The target was an excisionase from Enterobacterales, possibly a single domain of the protein. Its site was a mostly helical surface with adjoining loops, and the binder was an antibody Fv. Every structure and every effect on binding described here was computed, not measured.

Target sequence: MINLDCIPISAYCQYTGESVEAINKRLQRQFWIEGVHVLKVNGAKERWIDLVEVSKWARRNKMNLSSLGG

Starting design: VH: QVQLQESGPGLVKPSQTLSLTCSFSGFSLSTPFSGVGWIRQPSGKGLEWLAHIQSDDEKYYNPSLKSRLTISKDTSKNQVSLKITSVTAADTAVYFCAHLNIVLSAFRYWGQGTLVTVSS VL: DIQMTQSTSSLSASVGDRVTITCRASQSINGIFNWYQQKPGKAVKLLIYYADSLLSGVPSRFSGSGSGTDYTLTISSLQQEDFATYFCQQDVYGLPTFGQGTKLEIK

Structure prediction before any mutation:
Amino acid sequence: MINLDCIPISAYCQYTGESVEAINKRLQRQFWIEGVHVLKVNGAKERWIDLVEVSKWARRNKMNLSSLGG
Amino acid sequence: QVQLQESGPGLVKPSQTLSLTCSFSGFSLSTPFSGVGWIRQPSGKGLEWLAHIQSDDEKYYNPSLKSRLTISKDTSKNQVSLKITSVTAADTAVYFCAHLNIVLSAFRYWGQGTLVTVSS
Amino acid sequence: DIQMTQSTSSLSASVGDRVTITCRASQSINGIFNWYQQKPGKAVKLLIYYADSLLSGVPSRFSGSGSGTDYTLTISSLQQEDFATYFCQQDVYGLPTFGQGTKLEIK
């Protein structure tokens, strides 16, 4: 198994069942941050998702405000 | 393509241990964001979450039932098992397993459920 | 332990109606809140996660709203296939709890 840090947003949406609209809404609300969770890569035709940062974010959402880091 | 199938004994006598197995395909517990949970539904009633296990082996149990529950996984067989000790008639329910996506904080794919009846 | 209350156990409506189902949490849950659809003989389906995010493939007539303790599911124009029981669920601390369910009956 190859562990990739980042994948294209289309692959992320297929994997999770999320829509691009849902991700855009999450960015607009600043729950996810452009340049952290969602990346624009010069020369790429679509945005990318940083799976490491998404995992950190998901764990913080489930913990009390005394999070483990981030 | 994601499928989950519950397997259980159908009938269990009071005070015995109920053992359930979830067999799944279309995902692995070695993939990111994945978990498997158990939810039950007594006849004519709502859903009650029992436990879930994640790809990193973190385990979560319903606090009101924790002393009776054990969840475990066999990643190579794509199986998750749940044991419930000291069963009573109150444990009679349809038992579902479901794919947990920890980013969504939701059970995205569910099995069809298996009925377990606790009766002497 | 966070209790989820759906005050309406069943509700009747006609095809074409706008339907609203409500759910209240016993404490604030920061929108970590989901809606599910259950039909007899079929697998339970996730419809909406994070209060208002529609899962891919779910018809756009479904929408969610709410914050804090009060959440709603809306079906903008009820269809025959929407006859089902709807459950709310929270997962704030990795300890999910569900509402009792609201059965939507079509006249």

Numbering is sequential along each chain; binder residues are marked VH or VL, and unmarked residues belong to the target. At the start, VH F33 lay against Y15, L51, V54 and S55, while acidic binder residues paired with K25, R29, R59 and K62. Each candidate was made from, and compared with, the best design so far, called the reference.

VH P32I + VL I32A had a roughly neutral predicted effect and was not kept. VH I32 retained the backbone hydrogen bond to Y15 and added packing against Y15 and L51. VL A32 gave up a marginal contact with N61. Elsewhere, VH I102 reached A58, while VH R108 stopped packing against T16.

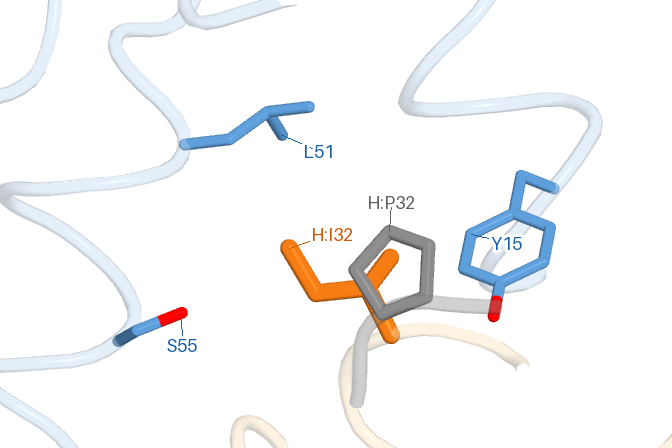
VH P32I is shown with Y15, L51 and S55, with the old side chain gray, the new one orange and target residues blue. Dashes in these pictures mark polar contacts in a single prediction; some don't hold up in repeat predictions, and the text doesn't count them.

VH F33Y + VL Y49F was far less likely to bind, by the model. No reliable complex emerged. One mutation added a hydroxyl to a ring that had faced a largely nonpolar patch, and the other removed the hydroxyl of a framework tyrosine that had hydrogen-bonded to E18. Either could have been responsible.

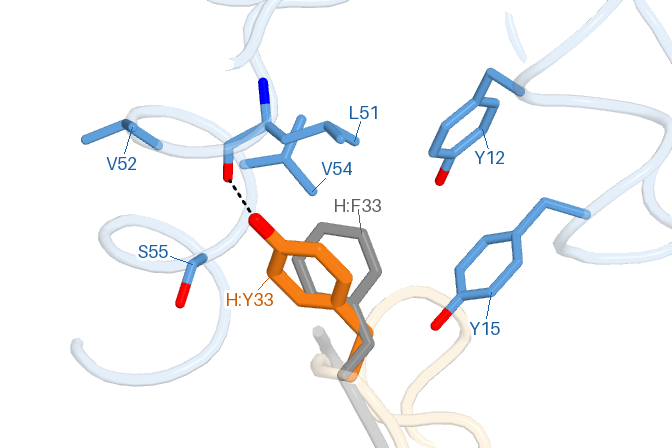
VH F33Y is shown with Y12, Y15, L51, V52, V54 and S55.

For VH L104G + VL D52R, the predicted effect was strongly negative. The binder could not be placed with confidence. Glycine removed a side chain that had rested on E18, and arginine put a positive charge where aspartate had paired with K25 and R29. Lost packing and repulsion were both plausible causes.

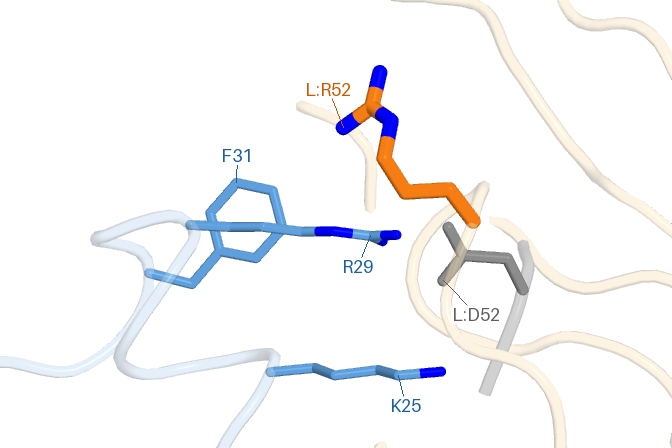
VL D52R appears with K25, R29 and F31.

VL S53E + VL V92T had a positive predicted effect and became the reference. Serine had only grazed A22, whereas the longer, acidic VL E53 packed against it and formed a salt bridge with K25. VL T92 stayed peripheral, near K62 and S66. Elsewhere, VH T31 met Y15 and VH F33 met T16, although VL D52 lost its bridge to R29.

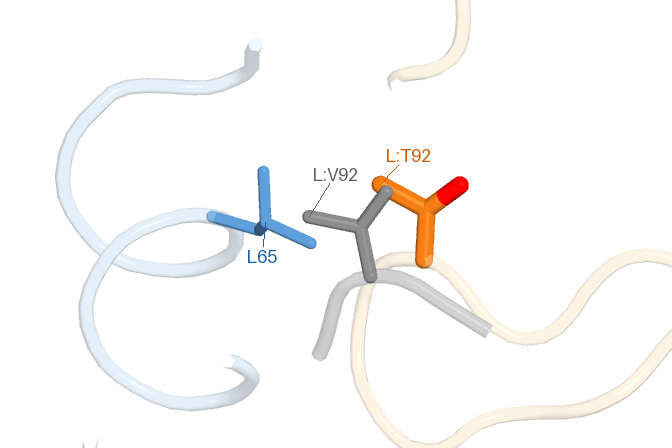
VL V92T is drawn beside L65.

VH D56W made binding less likely, by the model. Tryptophan spread across S55, K56 and R59 but could not keep the aspartate's salt bridge to R59. VH E58 took up that pairing, yet CDR-H1 lost contacts with Y15 and V54. A small acid apparently suited this basic spot better than a bulky ring.

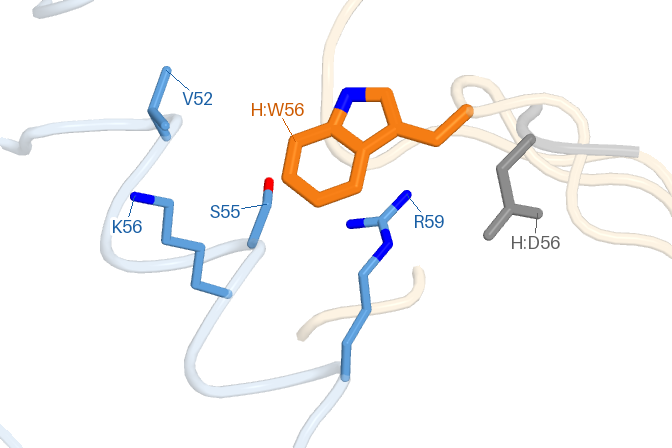
VH D56W is shown with V52, S55, K56 and R59.

The predicted effect of VL Y50F was negative. Both rings lay against W57, so the local contacts did not explain the preference for tyrosine. Farther away, VH S34 gained a hydrogen bond to Y15, while VH T31 left Y15 and VH F33 left T16.

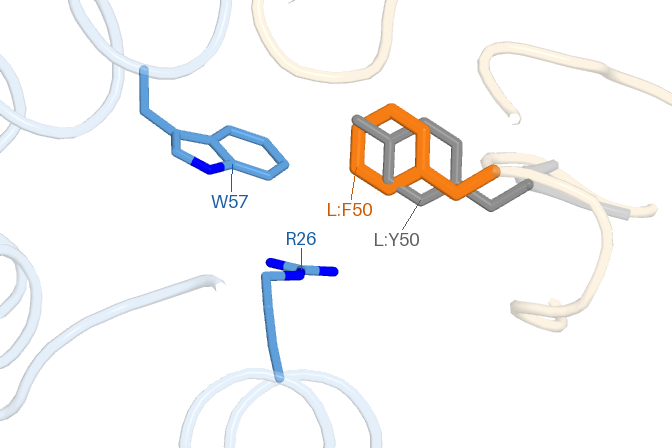
VL Y50F appears with R26 and W57.

The reversion VL T92V was less likely to bind, by the model, so threonine stayed. Valine only brushed K62, and the VH contacts shifted as in the preceding candidate. This isolated a contribution from VL T92, though its faint direct contacts offered no clear reason.

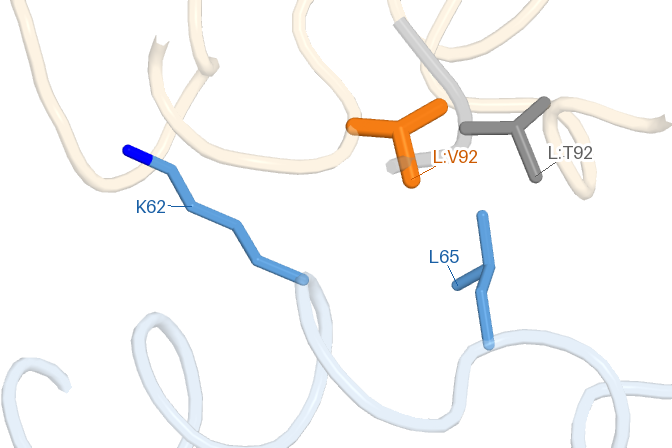
VL T92V is drawn with K62 and L65.

VH R108S + VL Y93N had a strongly negative predicted effect. The modelled arrangement was uncertain. The arginine had hydrogen-bonded to the backbone of Y15 and T16, and the tyrosine had rested against S66. The shorter replacements probably lacked that reach, but their effects were not separated.

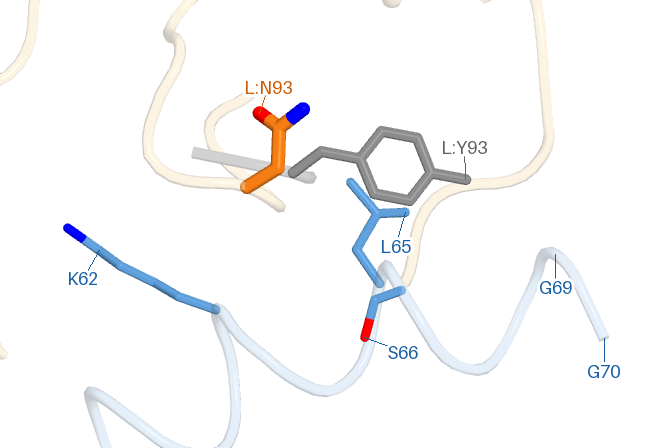
VL Y93N is shown with K62, L65, S66, G69 and G70.

With VH I102D + VL E53I, the model rated binding far less likely and gave no dependable structure. Aspartate brought a charge to a position that had packed against nonpolar A58, while isoleucine removed the acid paired with K25. Either mismatch could have contributed.

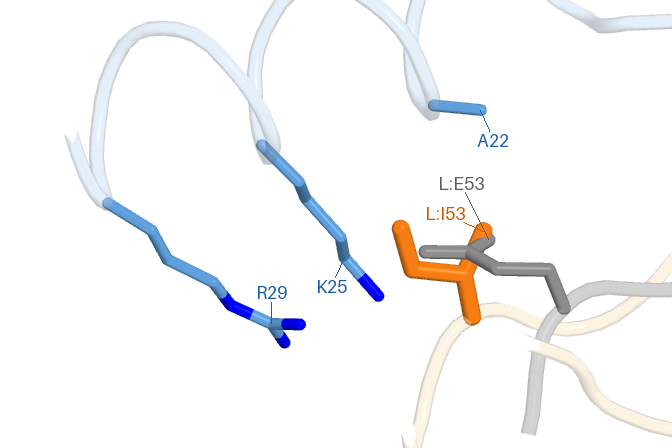
VL E53I appears with A22, K25 and R29.

VH D56W + VL D52Q gave a negative predicted effect. Both positions lost their salt bridges: tryptophan merely lay against R59, and glutamine left K25 for glancing contacts with L68 and G70. VH E58 again paired with R59. Because VH D56W had been unfavorable alone, no cost could be assigned to the glutamine.

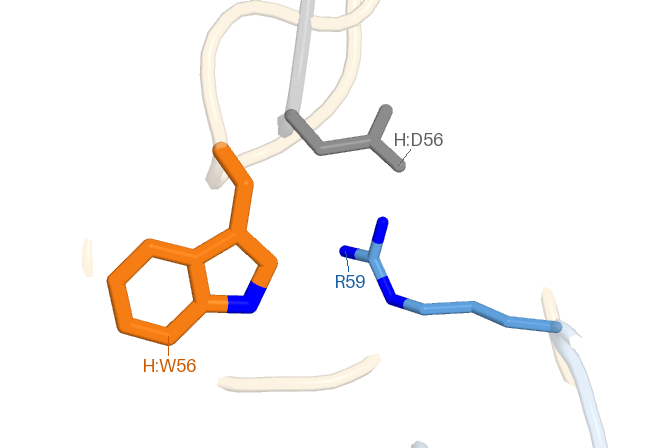
VH D56W is drawn beside R59.

VL D52M + VL G94N was more likely to bind, by the model, and became the reference. Methionine gave up the K25 salt bridge and found no stable partner. Asparagine supplied a polar side chain and hydrogen-bonded to K62, which glycine had scarcely reached, and VL I32 also closed onto K62. Gains around this lysine may have outweighed the lost bridge.

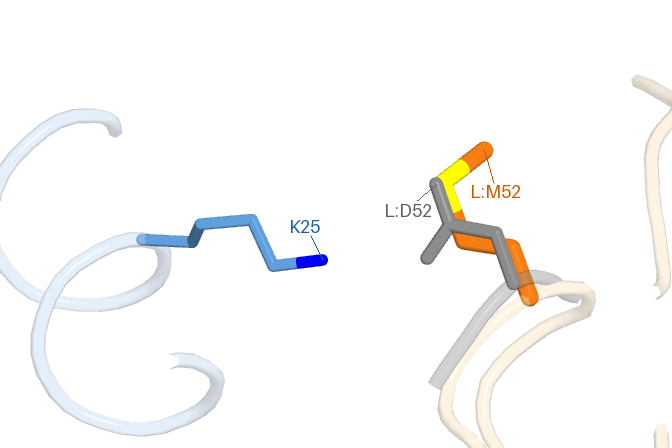
VL D52M is shown with K25.

The predicted effect of VH F33I was positive, and the mutation was carried forward. Isoleucine kept Y15, L51 and S55 but relinquished Y12, T16 and V54. VH P32 gained packing against V52 and switched its backbone hydrogen bond from Y15 to R59, while VH S34 bonded to Y15. A smaller nonpolar side chain may have let the loop settle more favorably.

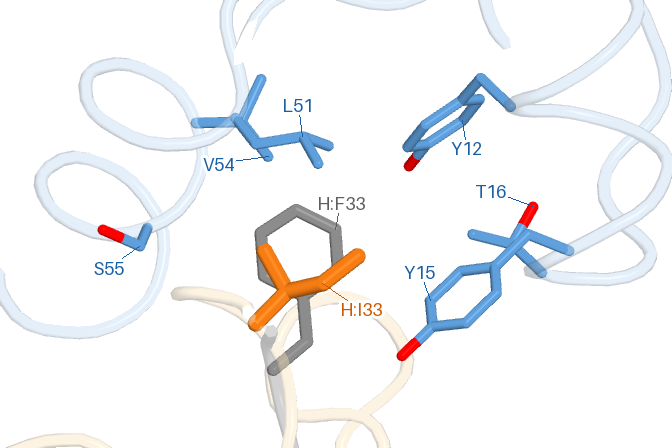
VH F33I appears with Y12, Y15, T16, L51, V54 and S55.

VH I102L + VL S56R left predicted binding about the same, and the reference stood. Leucine lost the isoleucine's close packing against S55, A58 and R59 and its backbone hydrogen bond to K62. Arginine kept the backbone bond to G17, added a hydrogen bond to the C13 backbone, and extended over E18 and S19. Losses and gains may have cancelled.

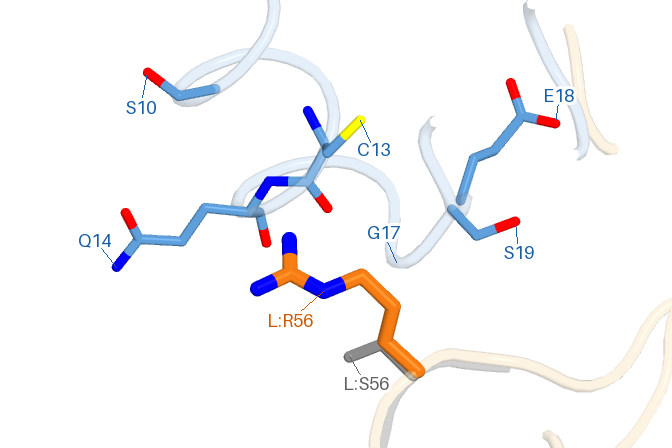
VL S56R is drawn with S10, C13, Q14, G17, E18 and S19.

VH N101L was about as likely to bind as the reference, by the model, and was not retained. Leucine packed against Y15 and T16, which asparagine had only skimmed. However, VH I102 withdrew from S55 and A58, and VH R108 lost its hydrogen bond to T16, possibly offsetting the gain.

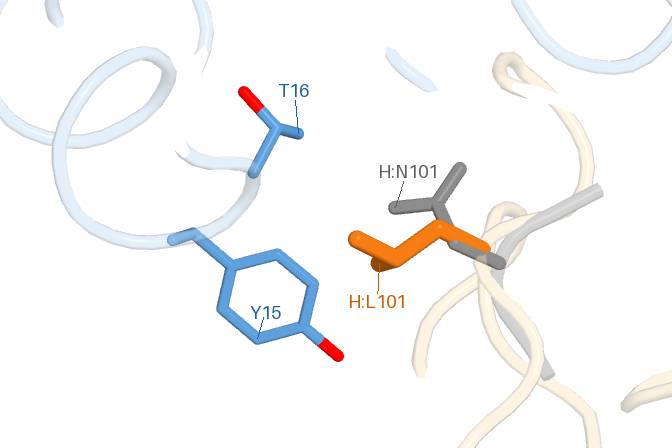
VH N101L is shown with Y15 and T16.

VL Y49R + VL A51M produced a large negative predicted effect. No well-defined complex resulted. The tyrosine had both packed against and hydrogen-bonded to E18, whereas the alanine had no lasting contact. This pointed toward loss of the tyrosine, despite arginine's complementary charge, although methionine's bulk could also have interfered.

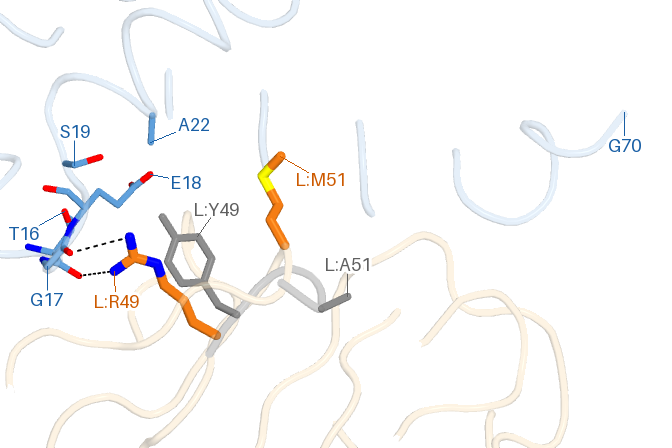
VL Y49R + VL A51M appears with T16, G17, E18, S19, A22 and G70.

The reversion VL M52D had essentially no predicted effect, so methionine remained. It had made only a passing contact with G69, and aspartate did not recover the K25 bridge. Contacts from VH T31 and VL N30 disappeared without evident cost. The result suggested that VL G94N had driven the earlier paired gain.

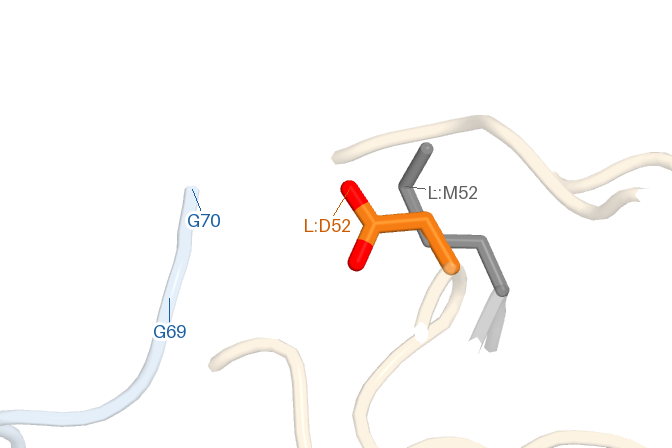
VL M52D is drawn with G69 and G70.

VH I33Y + VH Y109E made binding far less likely, by the model. The binder's placement was unresolved. Tyrosine introduced bulk and a hydroxyl where isoleucine had met Y15, L51 and S55, and glutamate added charge at the fringe of Y15. Both candidates with VH Y33 fared badly, suggesting a poor fit, but each carried another mutation.

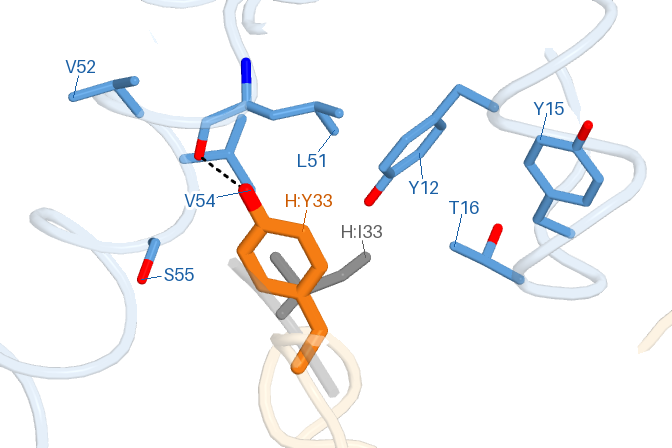
VH I33Y is shown with Y12, Y15, T16, L51, V52, V54 and S55.

The best design overall carried VH F33I + VL D52M + VL S53E + VL V92T + VL G94N. It was far more likely to bind than the start, by the model, and its interface was predicted with confidence.

Final design: VH: QVQLQESGPGLVKPSQTLSLTCSFSGFSLSTPISGVGWIRQPSGKGLEWLAHIQSDDEKYYNPSLKSRLTISKDTSKNQVSLKITSVTAADTAVYFCAHLNIVLSAFRYWGQGTLVTVSS VL: DIQMTQSTSSLSASVGDRVTITCRASQSINGIFNWYQQKPGKAVKLLIYYAMELLSGVPSRFSGSGSGTDYTLTISSLQQEDFATYFCQQDTYNLPTFGQGTKLEIK

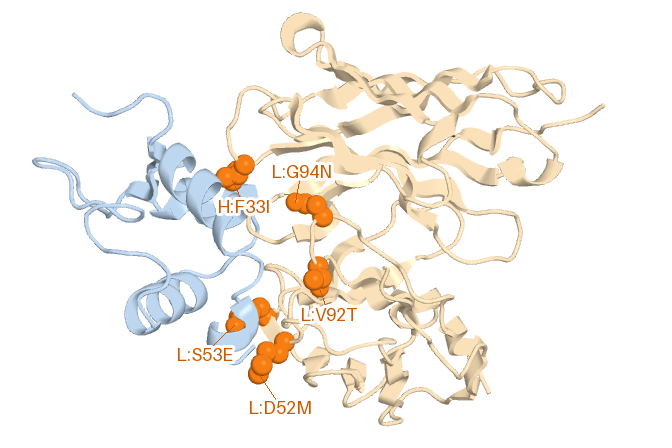
The final complex is shown with the target pale blue, the binder pale orange and side chains that differ from the start as orange spheres.

For this target, the predictions favored compact nonpolar side chains against the helices: VH I33 on Y15, L51 and S55, supported by VH P32, VH I102 and VH V103. They favored acids opposite basic residues, with VH D56 at R59 and VL E53 at K25, and small polar residues in CDR-L3, namely VL T92 and probably VL N94. Tyrosine was preferred at VL 50, while VL Y49 on E18 and VH R108 on T16 appeared worth preserving, though neither was changed alone. VL 52 accepted methionine or aspartate.

The predictions disfavored tryptophan at VH 56 and, on the weaker evidence of paired mutations, tyrosine at VH 33, an acid at VH 102, and arginine at VL 49 or VL 52. Extra packing at one position did not reliably improve predicted binding when contacts elsewhere were lost.